# Fitting a minibinder to a LON substrate-binding domain

The starting design is a helical minibinder of 63 residues, lying across strands, loops and a helix of its target, a LON peptidase substrate-binding domain-containing protein from a Planctomycetota bacterium.

Target sequence: MAHEAEEAAGAAQGDAASCVAPLFPLSNVFLFPGTRMPLHIFEPRYRQMVSDLLDGPGRLVLGTLCEPNGKHAAPCPPGFEAPAKPPHPSVLAIGGLAEILQHERLPDGRFYILVTGLGRVRIREAPCDRLYRRVHVTPVCETPVCPSRECLLREKLTRAVLTRCKELDALPDGVSLSQLADLLLLRLQLPSSVMSPLFSELDVEKRVLGALAEHTRRPTDGGAI

Starting binder: MKEALPELMKIIEENPDGEGLFQLAMAGFDTPEKADKLLNSPKFKKIFPKKEVRDFIKENMRA

Here is the predicted structure of the unmutated complex.
């Protein structure tokens, strides 16, 4: 029972729930859900990546570079030997799933693309016969904030975001606590060592509290627009 | 010649306030009125003076 059920569930879930996508690893970059990011694609391997993606829905993962074997780093698969001398720097186990919304191909083969963040995803290295990397992509489940705490945390987050964004009189209705926390994190301009665990935190209340703590400990004068 | 993305990227790389305003515009404003107020503000026009770039930003906002 357990052996056969685990094997069937793993195979079905692996094939149905996960896919393979190109990895675009960047230093100090975090693609939050719902945000958009222009990217300059100039390296030959990433020009190939974009060319390959334009034949389909244009989905890739933006990976954030991190320390090897760190707490939040993507794991090395069991029984998979790392290549002898791979220039494969470690990335966070949580990446931003991206979709290309717009592209411009330049005469010399470079691209400018605009991507949108579709959401956080869990990643692990996948085999690739191209010059760029690929990862297995698995959906993540965020733990929602307890309903009894939502109003208080929304009030605190809204105040923090408006303090950091002087151009705003109010935030739109219907913005989730996860989105508000992410907007605050974006505005705080945190060092990657501080941002990485917060970006990777799937418990929304913990991410909210972490973002608020960083907001409280930092000055507001130099960051406001 | 419709190179809004290269121009946007240049402004963002050269001007830290430009990145902040771009991220704010993308942050999920869900009404056209609030988007228009931001895009037409003097600060936004100072940093993104070309209408083609502001129109590109507007077309790619979630609202």
């Amino acid at each position: 029972m357990a052996h056969e059920a685990e094997e069937a569930a793993g195979a079905a879930q692996g094939d149905a729930a996960s896919c393979v996508a190109p990895l675009f690893p960047l230093s100090n970059v975090f693609l939050f859900p719902g945000t958009r990011m222009p990217l300059h694609i100039f390296e030959p391997r990433y020009r190939q990546m974009v060319s390959d993606l334009l034949d389909g829905p244009g989905r890739l993962v933006l990976g954030t570079l991190c320390e090897p074997n760190g707490k939040h780093a993507a794991p090395c698969p069991p029984g998979f030997e790392a290549p002898a001398k791979p220039p494969h720097p470690s990335v966070l186990a949580i990446g931003g799933l991206a979709e290309i919304l717009q592209h411009e191909r330049l005469p010399d083969g470079r691209f400018y693309i605009l991507v949108t963040g579709l959401g956080r995803v869990r990643i692990r290295e996948a085999p690739c016969d191209r010059l760029y990397r690929r990862v297995h992509v698995t959906p993540v489940c965020e733990t929602p904030v307890c309903p009894s705490r939502e109003c208080l945390l929304r009030e605190k987050l809204t105040r923090a975001v408006l303090t950091r964004c002087k151009e705003l009189d109010a935030l739109p209705d219907g913005v989730s606590l996860s989105q508000l926390a992410d907007l605050l994190l974006l505005r705080l301009q945190l060092p990657s060592s501080v941002m990485s665990p917060l970006f990777s935190e799937l418990d929304v209340e913990k991410r909210v509290l972490g973002a608020l703590a960083e907001h409280t400990r930092r000055p507001t004068d130099g960051g406001a627009i | 010649m419709k190179e809004a993305l290269p121009e946007l990227m240049k402004i963002i790389e050269e001007n830290p306030d430009g990145e902040g305003l771009f991220q704010l515009a993308m942050a999920g404003f869900d009404t056209p009125e609030k988007a228009d107020k931001l895009l037409n503000s003097p600060k936004f026009k100072k940093i993104f003076p070309k209408k083609e770039v502001r129109d590109f930003i507007k077309e790619n906002m979630r609202a």

In the binder's first helix, Leu5, Pro6 and Met9 cover the target's strands around Pro38 and Tyr112, while Phe56 and Asn60 in its fifth helix meet target Leu114. Leu24 in the binder's second helix and Phe29 in the following loop rest against a second patch, around target Leu168.

Every verdict on binding here comes from computed assessments of predicted structures, with nothing measured. Each round makes substitutions in the parent, the best binder so far, and they carry forward only if the variant ranks higher.

## The strand face and the Leu168 patch

What happens when p.Leu5Ser puts a small polar residue in the first helix? The variant ranks lower. Leu5 lies against target Tyr112, Ile113 and Leu114, and with serine the binder cannot be placed reliably. Serine probably offers too little nonpolar surface to cover these strands.

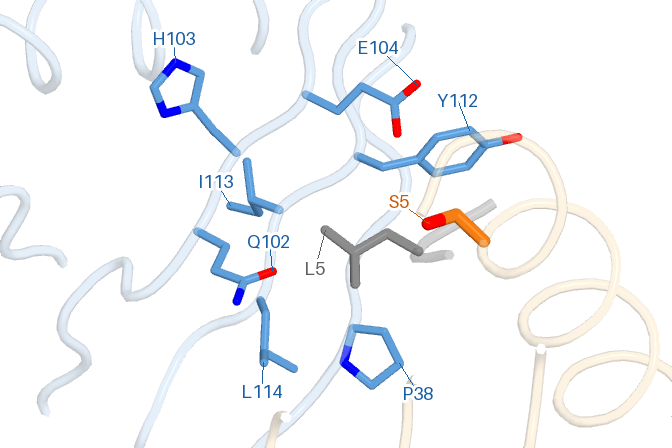
The p.Leu5Ser site, with the old side chain gray, the new one orange, and target residues including Tyr112, Ile113 and Leu114 blue. Here and below, any dashes link polar atoms that lie close in one sampled model; the description keeps to bonds found in a majority of the models.

How does p.Phe29Asp fare together with p.Phe56Trp? The pair comes out behind in the prediction. Asp29 gives up phenylalanine's contacts with target Leu168 and Pro172, while Trp56 keeps target Leu114 but loses Gln102. The binder also shifts, loosening its first helix, and either substitution could be responsible.

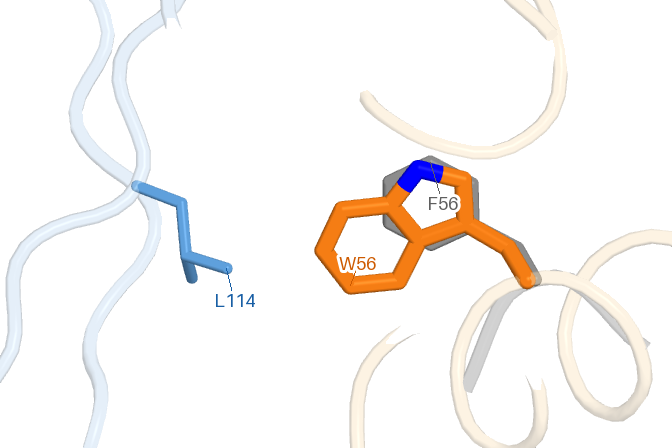
The p.Phe56Trp site beside target Leu114, with the old binder laid onto the new pose.

What follows from p.Met9Gly, p.Leu24Val and p.Phe56Met? A large predicted loss, with no dependable pose. In the parent, Met9 meets target Pro38, Leu39 and Tyr112, and Leu24 meets target Cys165, Glu167 and Leu168. Trimming both while replacing the Phe56 ring plausibly weakens the two patches at once.

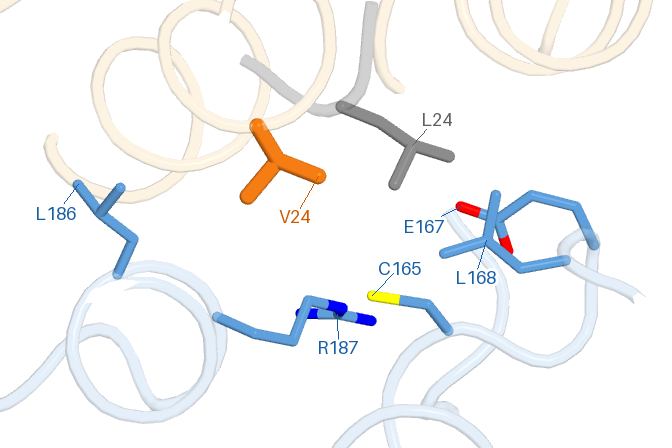
A view of p.Leu24Val with target Cys165, Glu167 and Leu168.

Where do p.Ala4Phe, p.Leu8Ala and p.Leu21Val leave the design? It ranks far lower, and its placement is uncertain. The parent's Ala4 and Leu8 only graze target Glu104 and Pro38, respectively, while its Leu21 leans on target Glu167. These modest contacts do not readily explain so large a drop.

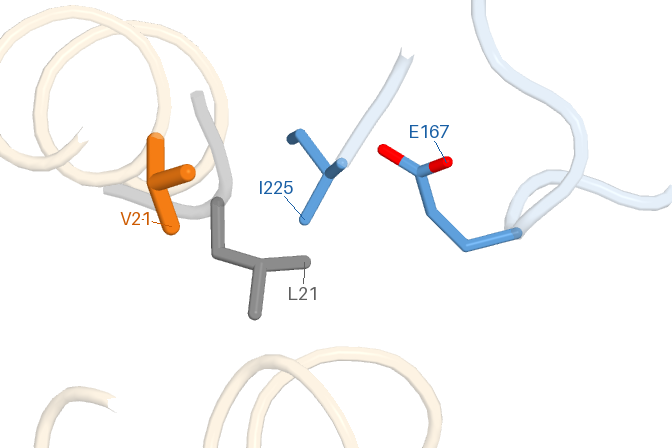
The p.Leu21Val site with target Glu167 and Ile225.

What about p.Leu5Met, p.Leu24Trp and p.Phe56Asn? This variant falls far behind in the prediction and has no trustworthy pose. All three replace nonpolar side chains seated on the target. Tryptophan may crowd the space by target Leu168, and asparagine may suit target Leu114 poorly, but their effects cannot be separated.

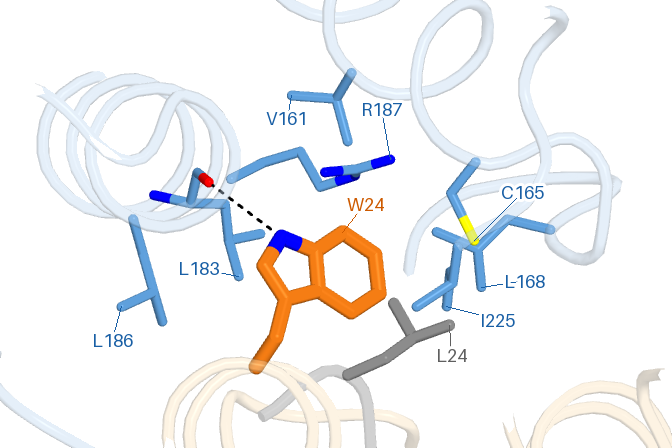
A view of p.Leu24Trp among target Cys165, Leu168, Leu183 and Leu186.

## Charges and packing across the interface

Does p.Arg62Lys, in the fifth helix, make a difference? The ranking is about the same, so the parent stays. Arg62 rests on target Gly34, whereas lysine keeps the positive charge but only brushes target Gly34 and Arg36. Close packing here seems to contribute little.

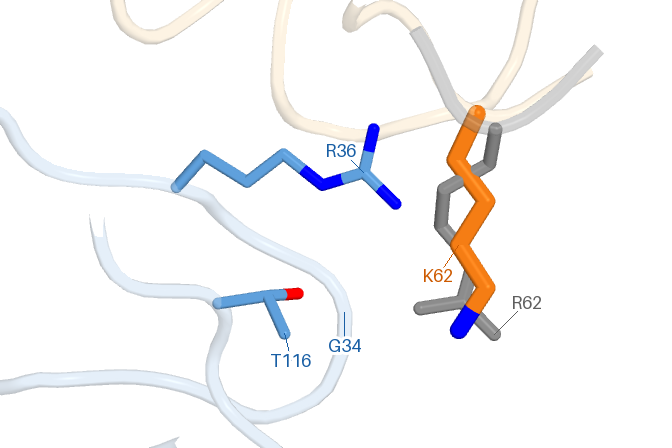
The p.Arg62Lys site with target Gly34, Arg36 and Thr116.

How do p.Gln23Glu, p.Lys34Glu and p.Phe56Trp combine? They bring a large predicted loss, and the pose becomes unclear. The parent's Gln23 lies on target Leu186, and its third-helix Lys34 skims target Leu171 and Pro172. Acids may be unwelcome beside these nonpolar residues, although Trp56 has also appeared in an earlier loss.

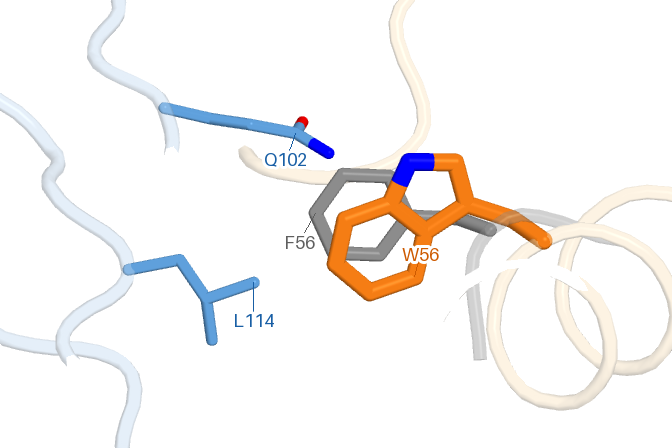
A view of p.Phe56Trp with target Gln102 and Leu114.

What comes of p.Leu5Lys, p.Pro6Leu and p.Lys34Leu? The design ranks far lower, with no reliable placement. Lysine would bring charge into the nonpolar seat of Leu5, and replacing Pro6 removes a ring lying on target Glu104 and Tyr112. Either could unsettle the first helix, and Leu34 may also play a part.

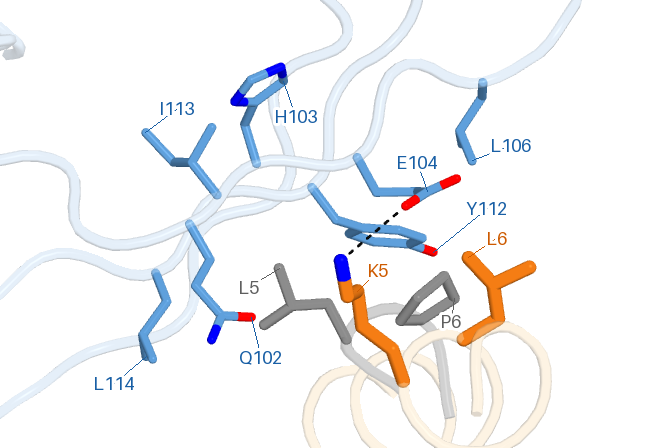
The p.Leu5Lys and p.Pro6Leu sites with target Glu104, Tyr112 and Leu114.

Which way do p.Leu21Trp and p.Lys43Glu move the ranking? They move it lower. Trp21 still touches target Glu167, but the salt bridge from the binder's fourth-helix Lys43 to that glutamate gives way to neighbouring negative charges. Repulsion is a plausible cause, though binder Leu5 also loses target Leu114.

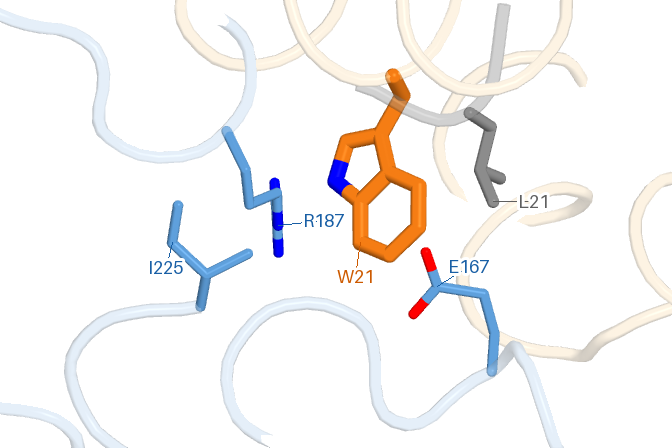
A view of p.Leu21Trp with target Glu167, Arg187 and Ile225.

What is the effect of p.Leu5Pro with p.Ala27Gly? The prediction puts it far behind and cannot settle on a pose. Proline replaces the leucine covering the strands, and glycine removes a methyl group that grazes target Leu183. Both can destabilize helices, so the fold may suffer too.

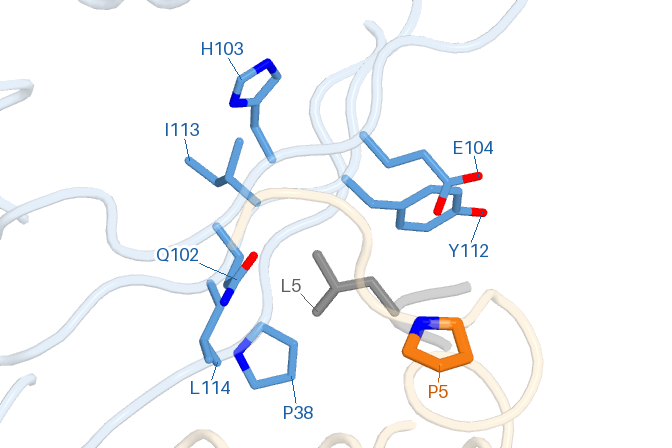
The p.Leu5Pro variant laid onto the earlier pose, near target Tyr112, Ile113 and Leu114.

And p.Leu8Trp with p.Arg62Asp? The predicted loss is large, and the binder's position is doubtful. Leu8 hardly reaches target Pro38, so tryptophan might instead disturb the binder's own packing. Asp62 reverses a charge beside target Gly34, but the contacts do not reveal which change matters.

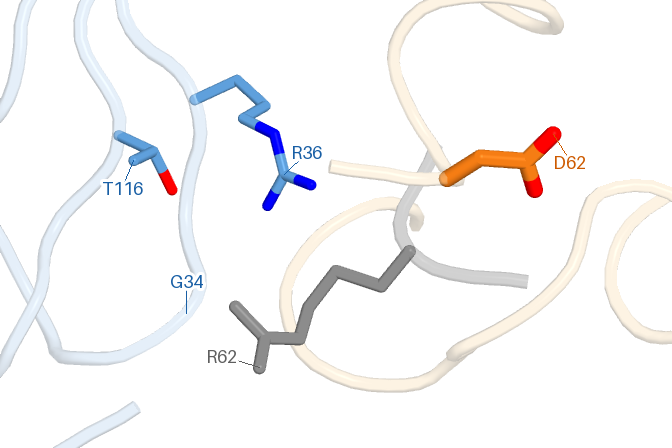
The p.Arg62Asp site with target Gly34, Arg36 and Thr116.

What if p.Lys43Thr and p.Arg62Ala remove two positive charges? The variant ranks about level and is not kept. The salt bridge to target Glu167 and the packing on target Gly34 disappear, while binder Asp17 picks up target Ile225. The bridge thus looks dispensable, suggesting that its removal alone does not explain the loss with Glu43.

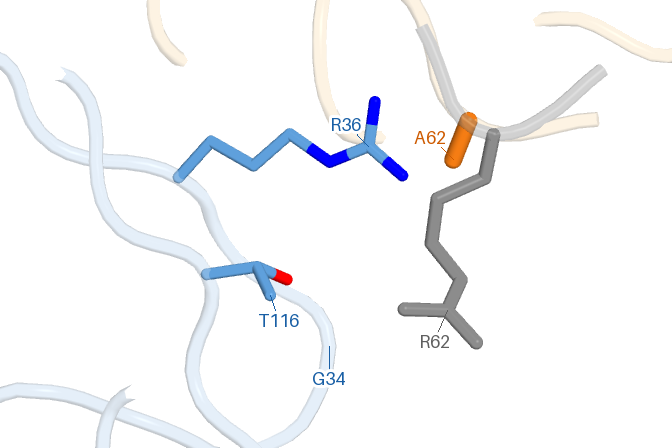
A view of p.Arg62Ala with target Gly34, Arg36 and Thr116.

How does the binder respond to p.Leu21Phe and p.Phe29Pro? The prediction is essentially unchanged, and the parent remains. Phe21 maintains contact with target Glu167. Pro29 lets go of target Leu168 and Pro172, but binder Asp30 gains a hydrogen bond to the backbone of target Asp173, which may compensate despite their like charges.

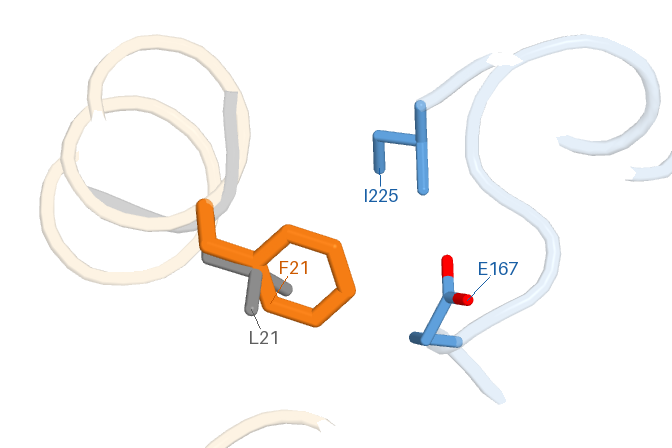
The p.Leu21Phe site with target Glu167 and Ile225.

## Around target Pro38 and Pro172

What do p.Leu5Tyr and p.Asn60Leu do together? They come out ahead in the prediction and define the new parent. The binder shifts, with Tyr5 lying against target Pro38, His40 and Tyr112. Leu60 retains the backbone hydrogen bond to target Arg36 and the contact with Leu114, and adds Pro38.

Binder Met26 and Ala63 also gain backbone hydrogen bonds to target Arg36, while binder Pro6 and Met9 give up strand contacts. An aromatic ring and a leucine plausibly suit this largely nonpolar face, but neither earns the credit alone.

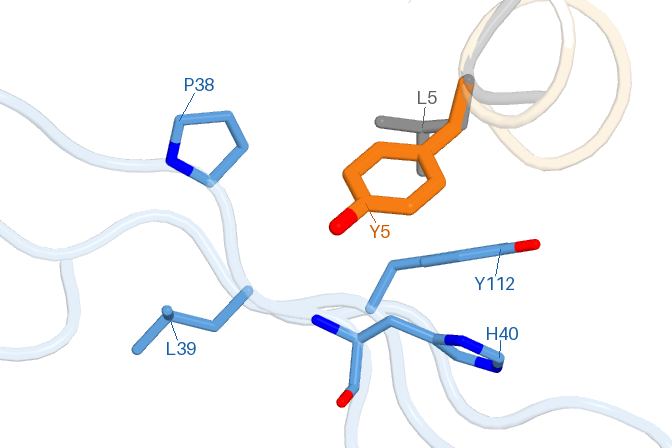
A view of p.Leu5Tyr with target Pro38, His40 and Tyr112, the old binder laid onto the new pose.

Where does p.Lys2Trp, in the first helix, land? It ranks far higher and is carried forward. Lys2 touches target Leu106 and Tyr112, whereas Trp2 spreads over target Pro38, Glu104, Tyr112, Ile113 and Leu114. The broad indole ring probably fills much of the surface that Leu5 covers in the starting design, and here the predicted gain belongs to a single substitution.

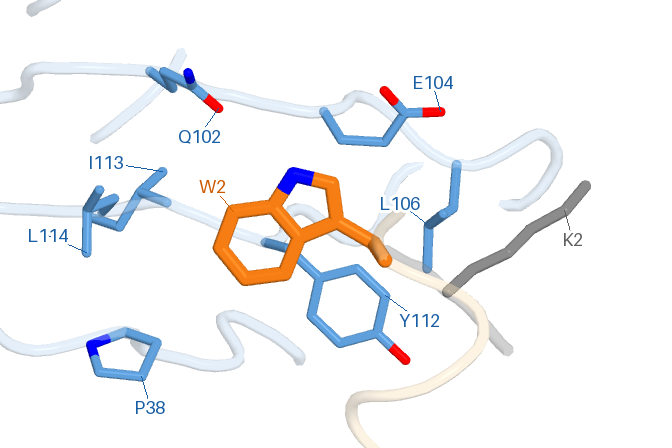
The p.Lys2Trp site among target Pro38, Glu104, Tyr112, Ile113 and Leu114.

What results from p.Gly18Ala, p.Phe29Met and p.Asp30Leu? A predicted gain, so all three join the parent. Met29 keeps target Pro172, Val175 and Leu183, which Phe29 touches in the shifted pose, but drops Gln179. Ala18 makes no lasting contact, and Leu30, like the aspartate, only skims target Leu168.

The contacts do not explain this gain, especially as a hydrogen bond to target Gln189 and a salt bridge to target Asp169 are lost. Alanine may steady the second helix.

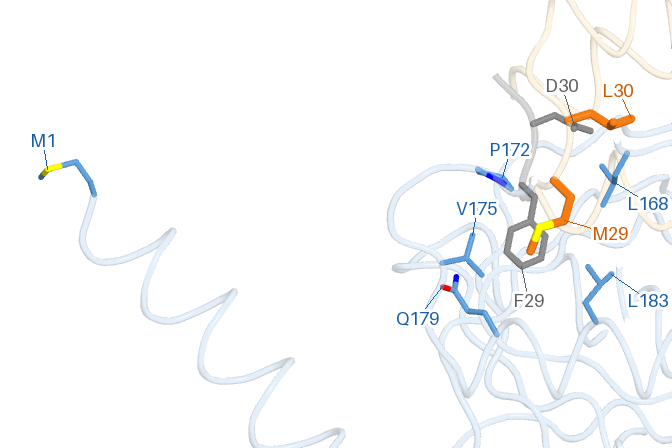
The p.Phe29Met and p.Asp30Leu sites with target Leu168, Pro172, Val175 and Leu183.

How do p.Leu30Phe and p.Leu60Gly compare with that parent? They come out behind in the prediction and are dropped. Phe30 settles on target Leu168, but binder Leu24 loses it, and other contacts rearrange. Gly60 preserves the backbone bond to target Arg36 yet has no side chain to cover target Pro38 and Leu114, a likely part of the cost.

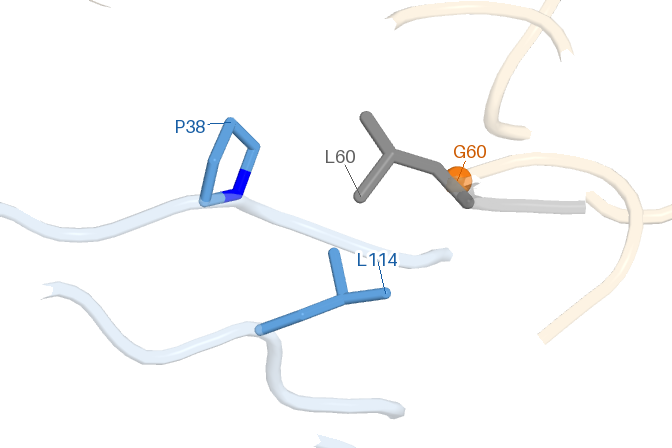
A view of p.Leu60Gly with target Pro38 and Leu114.

## The whole interface

The best design combines p.Lys2Trp, p.Leu5Tyr, p.Gly18Ala, p.Phe29Met, p.Asp30Leu and p.Asn60Leu. It ranks far higher than the start, and its interface is predicted with confidence.

Final binder: MWEAYPELMKIIEENPDAEGLFQLAMAGMLTPEKADKLLNSPKFKKIFPKKEVRDFIKELMRA

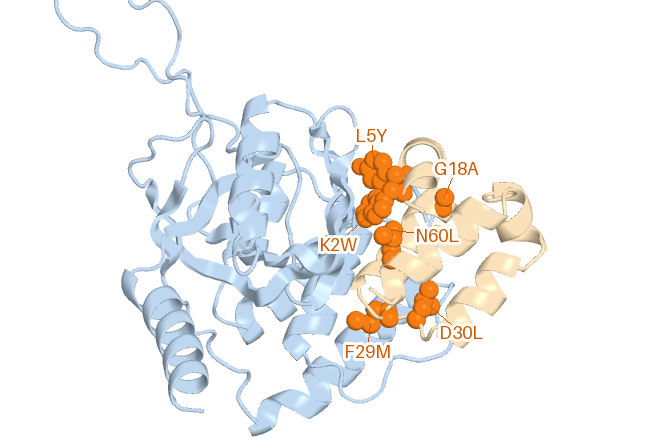
The final complex, with the target pale blue, the binder pale orange, and side chains that differ from the start as orange spheres.

The predictions favor broad nonpolar cover of the target's strands around Pro38, Tyr112 and Leu114. Tryptophan at binder position 2 has the clearest support, with tyrosine at 5 and leucine at 60 supported as a pair. Beside them, binder Phe22 touches target Pro38, and the backbone at binder positions 26, 60, 61 and 63 hydrogen bonds to target Arg36.

On the second patch, the favored design uses medium-sized nonpolar side chains: Leu24 against target Cys165, Leu168 and Leu183, and Met29 against target Pro172 and Val175. Binder positions 43 and 62 appear not to need their positive charges.

The predictions argue against serine at binder position 5. Less certainly, since these come in combinations, they also disfavor lysine or proline there, glycine at 9 or 60, resizing Leu24, replacing Phe56, and an acid facing target Glu167.